# A nanobody against an Amycolatopsis OmpR/PhoB-type domain-containing protein

The target is an OmpR/PhoB-type domain-containing protein from Amycolatopsis, possibly a single domain of it: MHAMTIEPGDTARVLGPLELHIGGADRAPSTPKLLQLLAMLLIRPGKTVHVDSLVHELWNDAPPRSARRTLHTYVHHLRRHLDPEGNGGVLVTSPPGYRLEIDAGVVDVSEFHRLHRLGRDLLDEGDNAAAAHAFRTALDLWSGPPLANIHCGPTLAAYTVYLLEHRRNARDLWIEAEIRAGRHREMLGVLRSLTTADPFDETLHAQLIRALGLSGRRSDALASYEWLRTRLEDELGVTPCAELRELHRELLSEGHPIR

The starting nanobody, numbered sequentially rather than by an antibody scheme, is: EVQLVESGGGLVKPGGSLRLSCAASGFTSSIDIDAWFRQAPGKEREFVSAIMSSGRMAYADSVKGRFTISRDNAKNSLYLQMNSLRAEDTAVYYCARFRFDLDGGVFDIMTYWGQGTLVTVSS

Backbone model:
């Protein structure tokens, strides 16, 4: 029964440790500089990465005198790793640099962005439960810090900051969608954990305070606001953002405007 | 001509404070991330802190609670307030700006770096 199993297609992961599978085989090198080079090519799949960009990433402001020759050697070793049969067409020389011939849809970040966009569209349509599912599915693509096994130079470090911001945004929208869908009580444990891990994240605290208020736990919501206000003043010398101050004012209201 | 110029580095005792500044010139208003990086002698350049165009801030675990990033858009300036300084904070500190284009999963980046300012923390 030789044809009963469908081979997995090519896949690449950047939303955690870097992985690259071609023809069902793991093709990622173990050498730090080769991994760093591979990552630079994967963040521009199917597009030329300039030699100067690769040199800057690998050596920053202190390239060796033979940097271009050393890079050529690294490209040679990486090419053999990715294409051990020597078939060509995987890692190509494309002046003024090099190109990894892989479809962008193979890289996990592509599906993450698609689901993030879908979730935002569903929120705009008022389908809060479907939006929450889309954002949850997007977040589930992550297996750790992005490029967790890479010694990142300047460009890759910037890329990881970019990815972490998008992860944070998707998380915030997931929680928002869950609260809008009436699952605010279910979110309290998650919000407590997240605010403990990131005690100055005012968006998370606003969501926690709102969820507590919707759960009928007004005194707990007020205590959470006061705890944050004190921490912000004592440690950072700032007051809570306008959203939090408005939420606090709403909590203090007895339900009817005085005038 | 685009330019980033850091200032405010110097010698400070452990537990002390410094405030770094970065003046930007020649840029359009289209920057996605303002950031601080640092590089200790013999080590790779590492992330310290960033502030996004949205205003959201990020910090390396090693500096959380001790360093504060801020931005003054009117002065086109980026700041890093460094408190409770330790010997391991000794490094050249670099101001950086990044612009991202992401289209169909293809990451394109323009990076701009300052020349760096030296911070030395020693008793």

All structures and changes in binding described here are computer predictions, not laboratory measurements.

## CDR2 and the CDR3 loop

The first design changes the binder's methionine 52 to arginine, in CDR2, and the calculation strongly disfavors it relative to the reference, the best design so far, which at this point is the starting nanobody. Met52 rests against the target's Val161 and Glu165. With arginine, the binder cannot be placed reliably, so there are no new contacts to read. A nearby glutamate might seem to invite a positive charge, but covering the nonpolar valine may matter more.

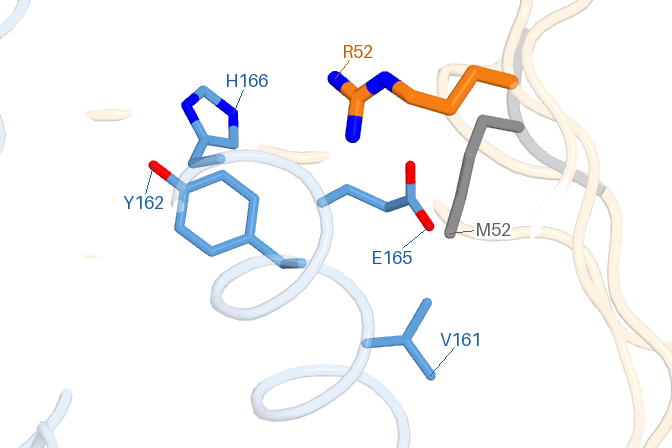
Methionine 52 to arginine, with the old side chain in gray, the new one in orange, and target residues, including Val161 and Glu165, in blue. These views use one predicted model apiece and draw its polar contacts as dashes; some don't hold up in repeat predictions, and the text doesn't count them.

Changing phenylalanine 107 to tryptophan, in CDR3, makes little difference to the calculation, and the reference stays. Phe107 lies against the target's Ile43, Tyr159 and Tyr162, with backbone hydrogen bonds to Ile43 and Arg44. The larger ring keeps that packing and reaches the target's His113, but the bond to Ile43 is lost, as is the contact of the binder's Leu102 with Tyr162. The gain and losses plausibly cancel.

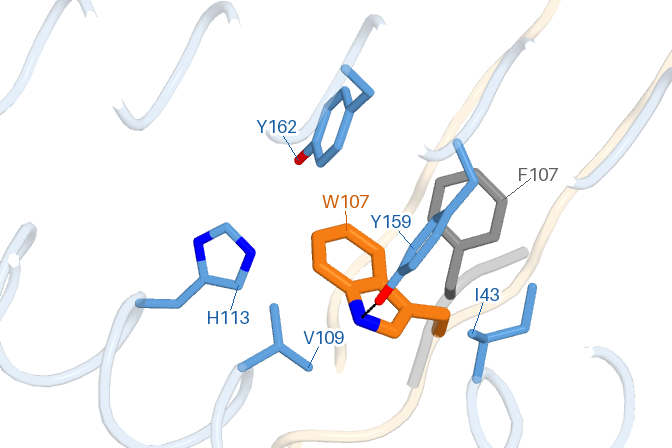
Phenylalanine 107 to tryptophan, among the target's Ile43, His113, Tyr159 and Tyr162.

Next door, aspartate 108 to glutamine is heavily disfavored. Asp108 forms a salt bridge with the target's Arg44, whereas the mutant has no dependable predicted placement. Glutamine can form hydrogen bonds but carries no charge, which suggests that the charge pairing is what counts.

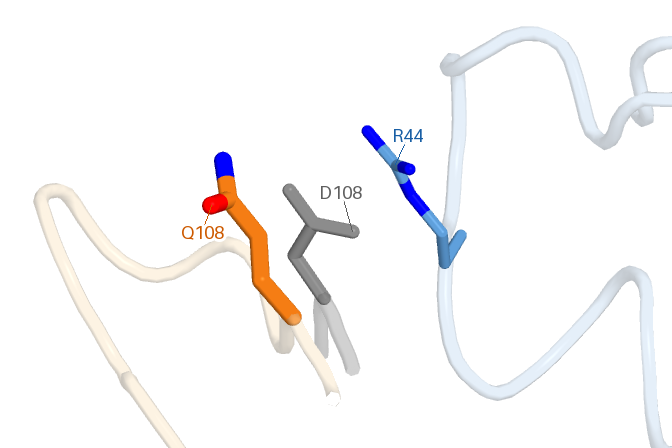
Aspartate 108 to glutamine, beside the target's Arg44.

Back in CDR2, arginine 56 to aspartate is also disfavored by a wide margin. Arg56 forms salt bridges with the target's Glu165, Asp172 and Asp201, although it also sits near the like charges of Arg168 and Arg171. The mutant complex is too uncertain to inspect. Reversing the charge probably turns attraction to those acidic residues into repulsion.

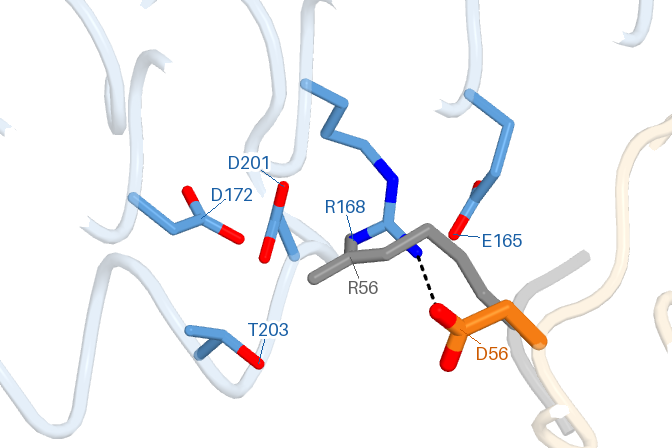
Arginine 56 to aspartate, with the target's Glu165, Arg168, Asp172 and Asp201.

A design combining serine 54 to arginine in CDR2 with phenylalanine 98 to tyrosine in CDR3 is disfavored. In the reference, Ser54 only grazes the target's Glu165, and Phe98 sits on the target's Ala158. No trustworthy arrangement emerges for the mutant. A bulky charge at 54 or a hydroxyl at a nonpolar contact could be responsible, and this design cannot separate them.

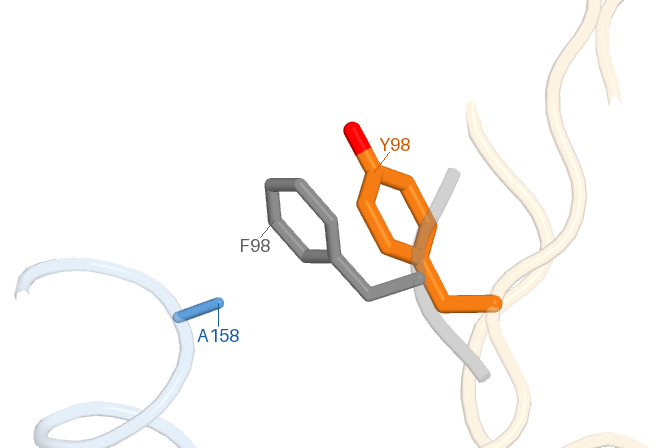
Phenylalanine 98 to tyrosine, next to the target's Ala158.

When CDR3 takes the mutation phenylalanine 100 to asparagine, the calculation disfavors the result. Phe100 covers the target's Ala158 and Tyr162, and without it the binder's position is uncertain. A small polar amide is probably a poor substitute for a ring spanning a turn of helix.

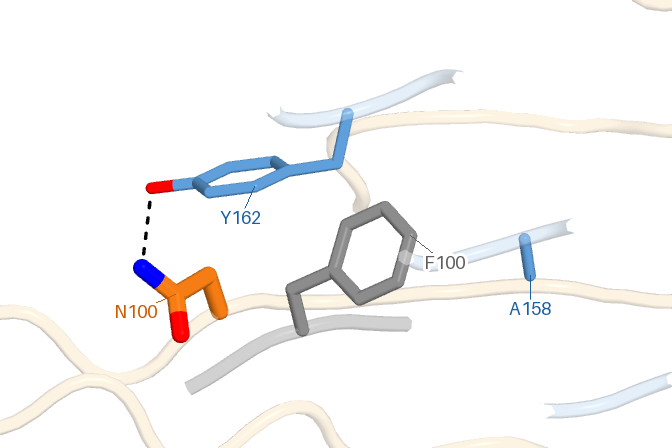
Phenylalanine 100 to asparagine, with the target's Ala158 and Tyr162.

## Along the target's helical face

Together, arginine 56 to asparagine and leucine 102 to tyrosine are favored, and this design becomes the reference. Asn56 gives up the salt bridges but hydrogen-bonds to the target's Glu165 and still touches Arg168. In CDR3, Tyr102 keeps leucine's contacts with the target's His113 and Tyr162 and adds Val109. Elsewhere, the binder's Glu44 gains a salt bridge to the target's Lys33, while its Phe107 loses the backbone bond to the target's Arg44.

Neither mutation can be credited alone. Still, position 56 evidently need not be positive, and a neutral amide may suit a patch that mixes both charges.

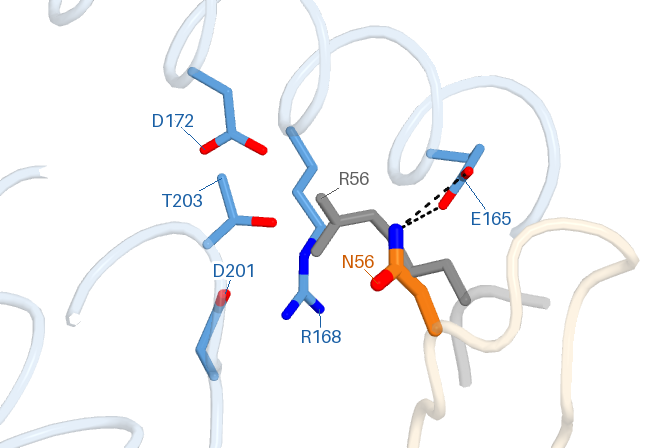
Arginine 56 to asparagine, with the target's Glu165, Arg168, Asp172 and Asp201.

Isoleucine 109 to methionine, in CDR3, is disfavored against this new reference. Ile109 just brushes the target's Thr155 and Ala158, and methionine packs against both. These contacts do not explain the outcome, a reminder that added packing is no guarantee of a better design.

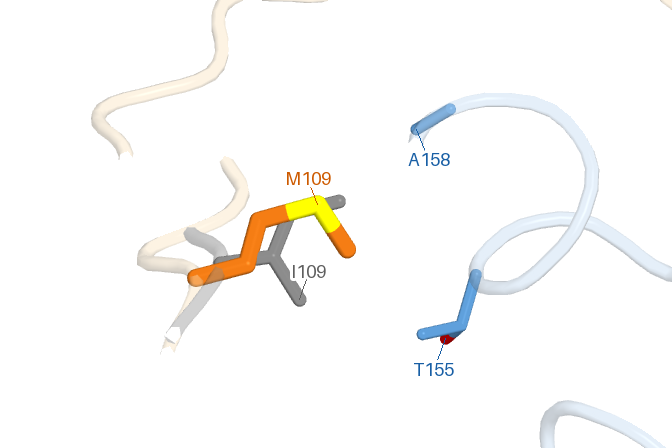
Isoleucine 109 to methionine, near the target's Thr155 and Ala158.

Pairing isoleucine 33 to glycine, in CDR1, with phenylalanine 107 to tyrosine gives a disfavored design. Glycine loses isoleucine's contact with the target's Val161. Tyr107 gains a hydrogen bond to the target's His113 and a backbone bond to Arg44, but stops packing against Ile43. The binder's Phe100 reaches the target's Tyr159, while its Tyr102 leaves the target's Tyr162. Uncovering Val161 is a plausible cost, although either mutation could be at fault.

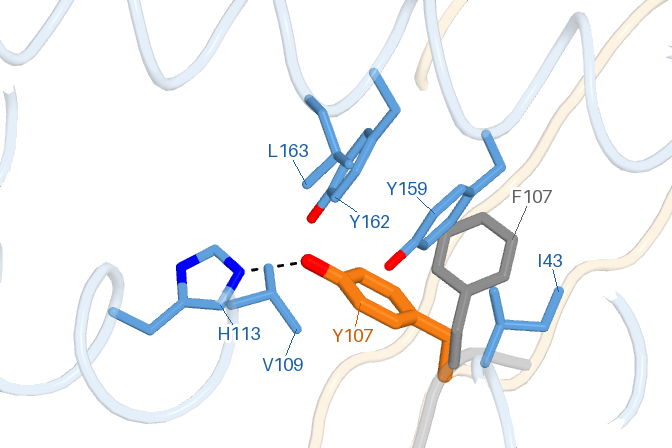
Phenylalanine 107 to tyrosine, among the target's Ile43, His113, Tyr159 and Tyr162.

Isoleucine 33 to leucine, made alone, is favored by the calculation and carried forward. Both side chains lie on the target's Val161, so the differences appear elsewhere. The binder's Asp32 and Phe100 gain contacts with the target's Tyr162 and Tyr159, respectively, and its Phe107 regains the backbone bond to the target's Arg44. Meanwhile the salt bridge to the target's Lys33 disappears, and the binder's Asn56 and Val106 stop packing against the target's Arg168 and Arg44. Moving the side-chain branch away from the backbone may let the loops settle differently.

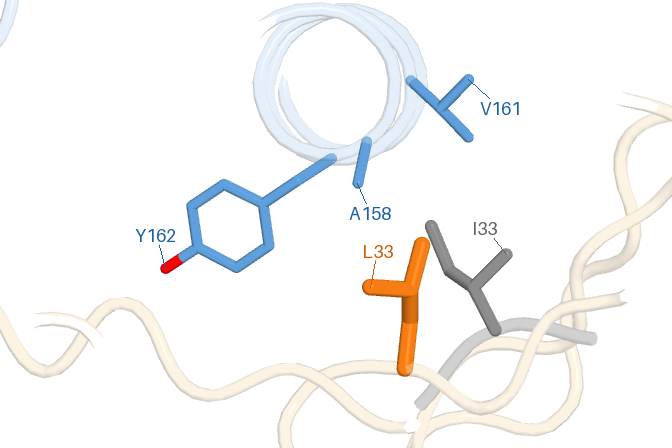
Isoleucine 33 to leucine, with the target's Ala158, Val161 and Tyr162.

## CDR3 and its base

Phenylalanine 100 to glutamate with glycine 105 to glutamine is strongly disfavored. In the reference, Phe100 contacts the target's Ala158, Tyr159 and Tyr162, and Gly105 skims the target's Lys47. Neither replacement holds a consistent contact, and the binder shifts. It picks up contacts with the target's Ala158, Glu165 and His166 but loses others with Arg44, Asn60 and His113. The earlier asparagine result points toward loss of the ring at 100, though Gln105 may contribute.

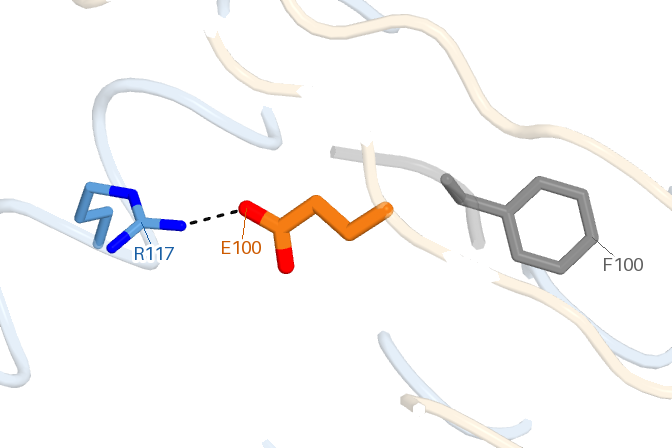
Phenylalanine 100 to glutamate, with the old binder overlaid on the new placement and the target's Arg117 drawn.

With threonine 111 to glutamine, the design is favored and takes over as the reference. Thr111 hardly reaches the target's Thr155, whereas Gln111 hydrogen-bonds to both Thr155 and the target's His56. The salt bridge from the binder's Glu44 to the target's Lys33 also returns. The longer side chain appears to deliver a polar group to partners that threonine is too short to engage.

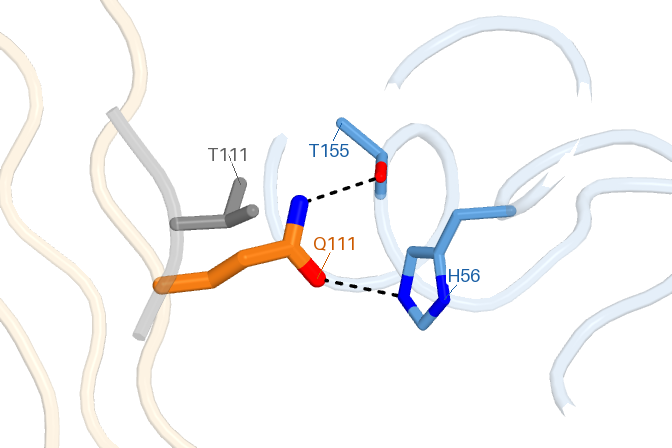
Threonine 111 to glutamine, with the target's His56 and Thr155.

## Around the target's Val161 and Tyr162

Aspartate 32 to tryptophan in CDR1, combined with methionine 52 to alanine, is sharply disfavored. Trp32 fails to keep aspartate's contact with the target's Tyr162, and Ala52 loses the target's Val161 and scarcely meets Glu165. Other contacts rearrange: the binder's Leu33 gains the target's Ala158, for example, while its Phe100 loses the target's Tyr159. The effects cannot be separated, but both replacements tried at 52 are consistent with a need for methionine's long nonpolar chain.

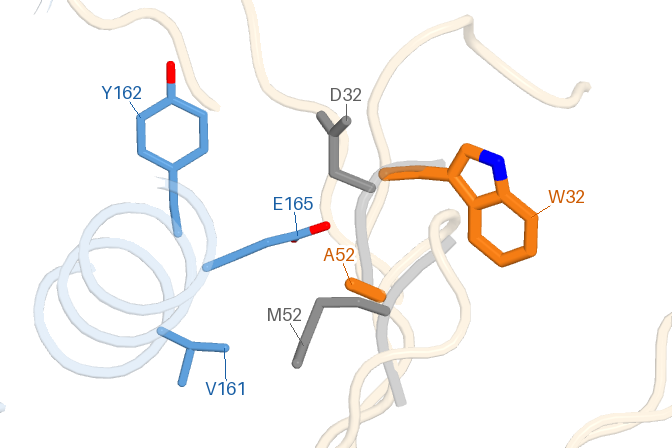
Methionine 52 to alanine and aspartate 32 to tryptophan, with the target's Val161, Tyr162 and Glu165.

Alanine 58 to tyrosine in CDR2, together with phenylalanine 107 to leucine, is favored, and both are kept. Ala58 makes only glancing contact with the target's Val161, while Tyr58 covers Val161 and Leu164 and hydrogen-bonds to Glu165. Leu107 retains packing against the target's Ile43 and Tyr159, adds Tyr162, and makes a backbone bond to Ile43 in place of Arg44.

Elsewhere, the binder's Leu33, Asn56 and Val106 gain contacts, while Asp32, Phe100 and Ile109 lose some. Tyrosine's ring and hydroxyl seem well matched to a nonpolar patch with an acidic edge, but its contribution is not isolated from leucine's.

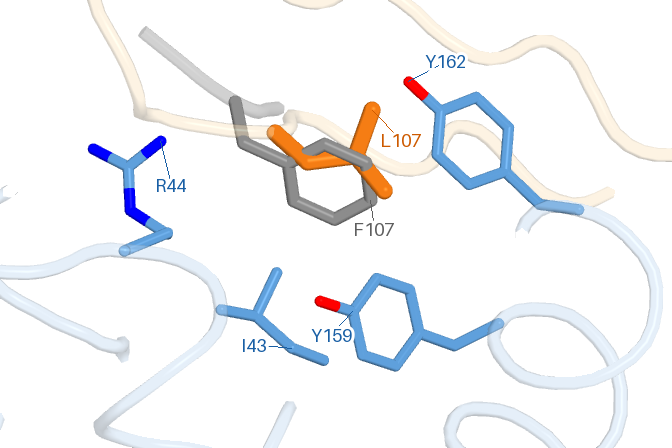
Phenylalanine 107 to leucine, with the target's Ile43, Arg44, Tyr159 and Tyr162.

## The whole interface

This last design is the best overall, strongly favored over the start and with a confidently predicted interface. It carries Leu33, Asn56, Tyr58, Tyr102, Leu107 and Gln111: EVQLVESGGGLVKPGGSLRLSCAASGFTSSIDLDAWFRQAPGKEREFVSAIMSSGNMYYADSVKGRFTISRDNAKNSLYLQMNSLRAEDTAVYYCARFRFDYDGGVLDIMQYWGQGTLVTVSS

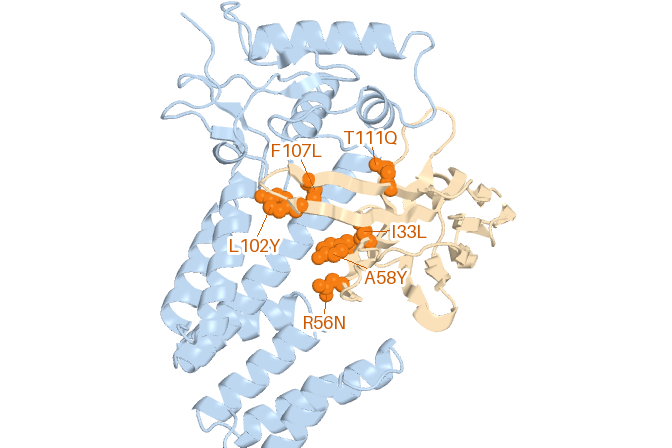
The final complex, with the target in pale blue, the binder in pale orange, and side chains that differ from the start as orange spheres.

The predictions favor a binder that covers the target's helical face from Pro154 to Leu164 with nonpolar and aromatic side chains. The binder's Leu33, Met52, Tyr58, Phe98 and Phe100 do this, supported by framework residues Phe37, Phe47 and Trp113. Position 107 accepts hydrophobic side chains of different sizes against the target's Ile43 and Tyr159, while the binder's Tyr102 rests on the target's His113.

Around that core, the favored designs match polar partners. The binder's Asp108, Glu44 and Arg45 pair with the target's Arg44, Lys33 and Asp61, respectively. A neutral amide at binder position 56 bonds to the target's Glu165, and another at 111 bonds to its His56 and Thr155.

The predictions argue against removing the binder's charge at 108, or placing an acid at 56, arginine at 52, a polar residue at 100 or methionine at 109. Less directly, since the evidence comes from paired mutations, they also discourage trimming the side chains at 33 and 52 that cover the target's Val161.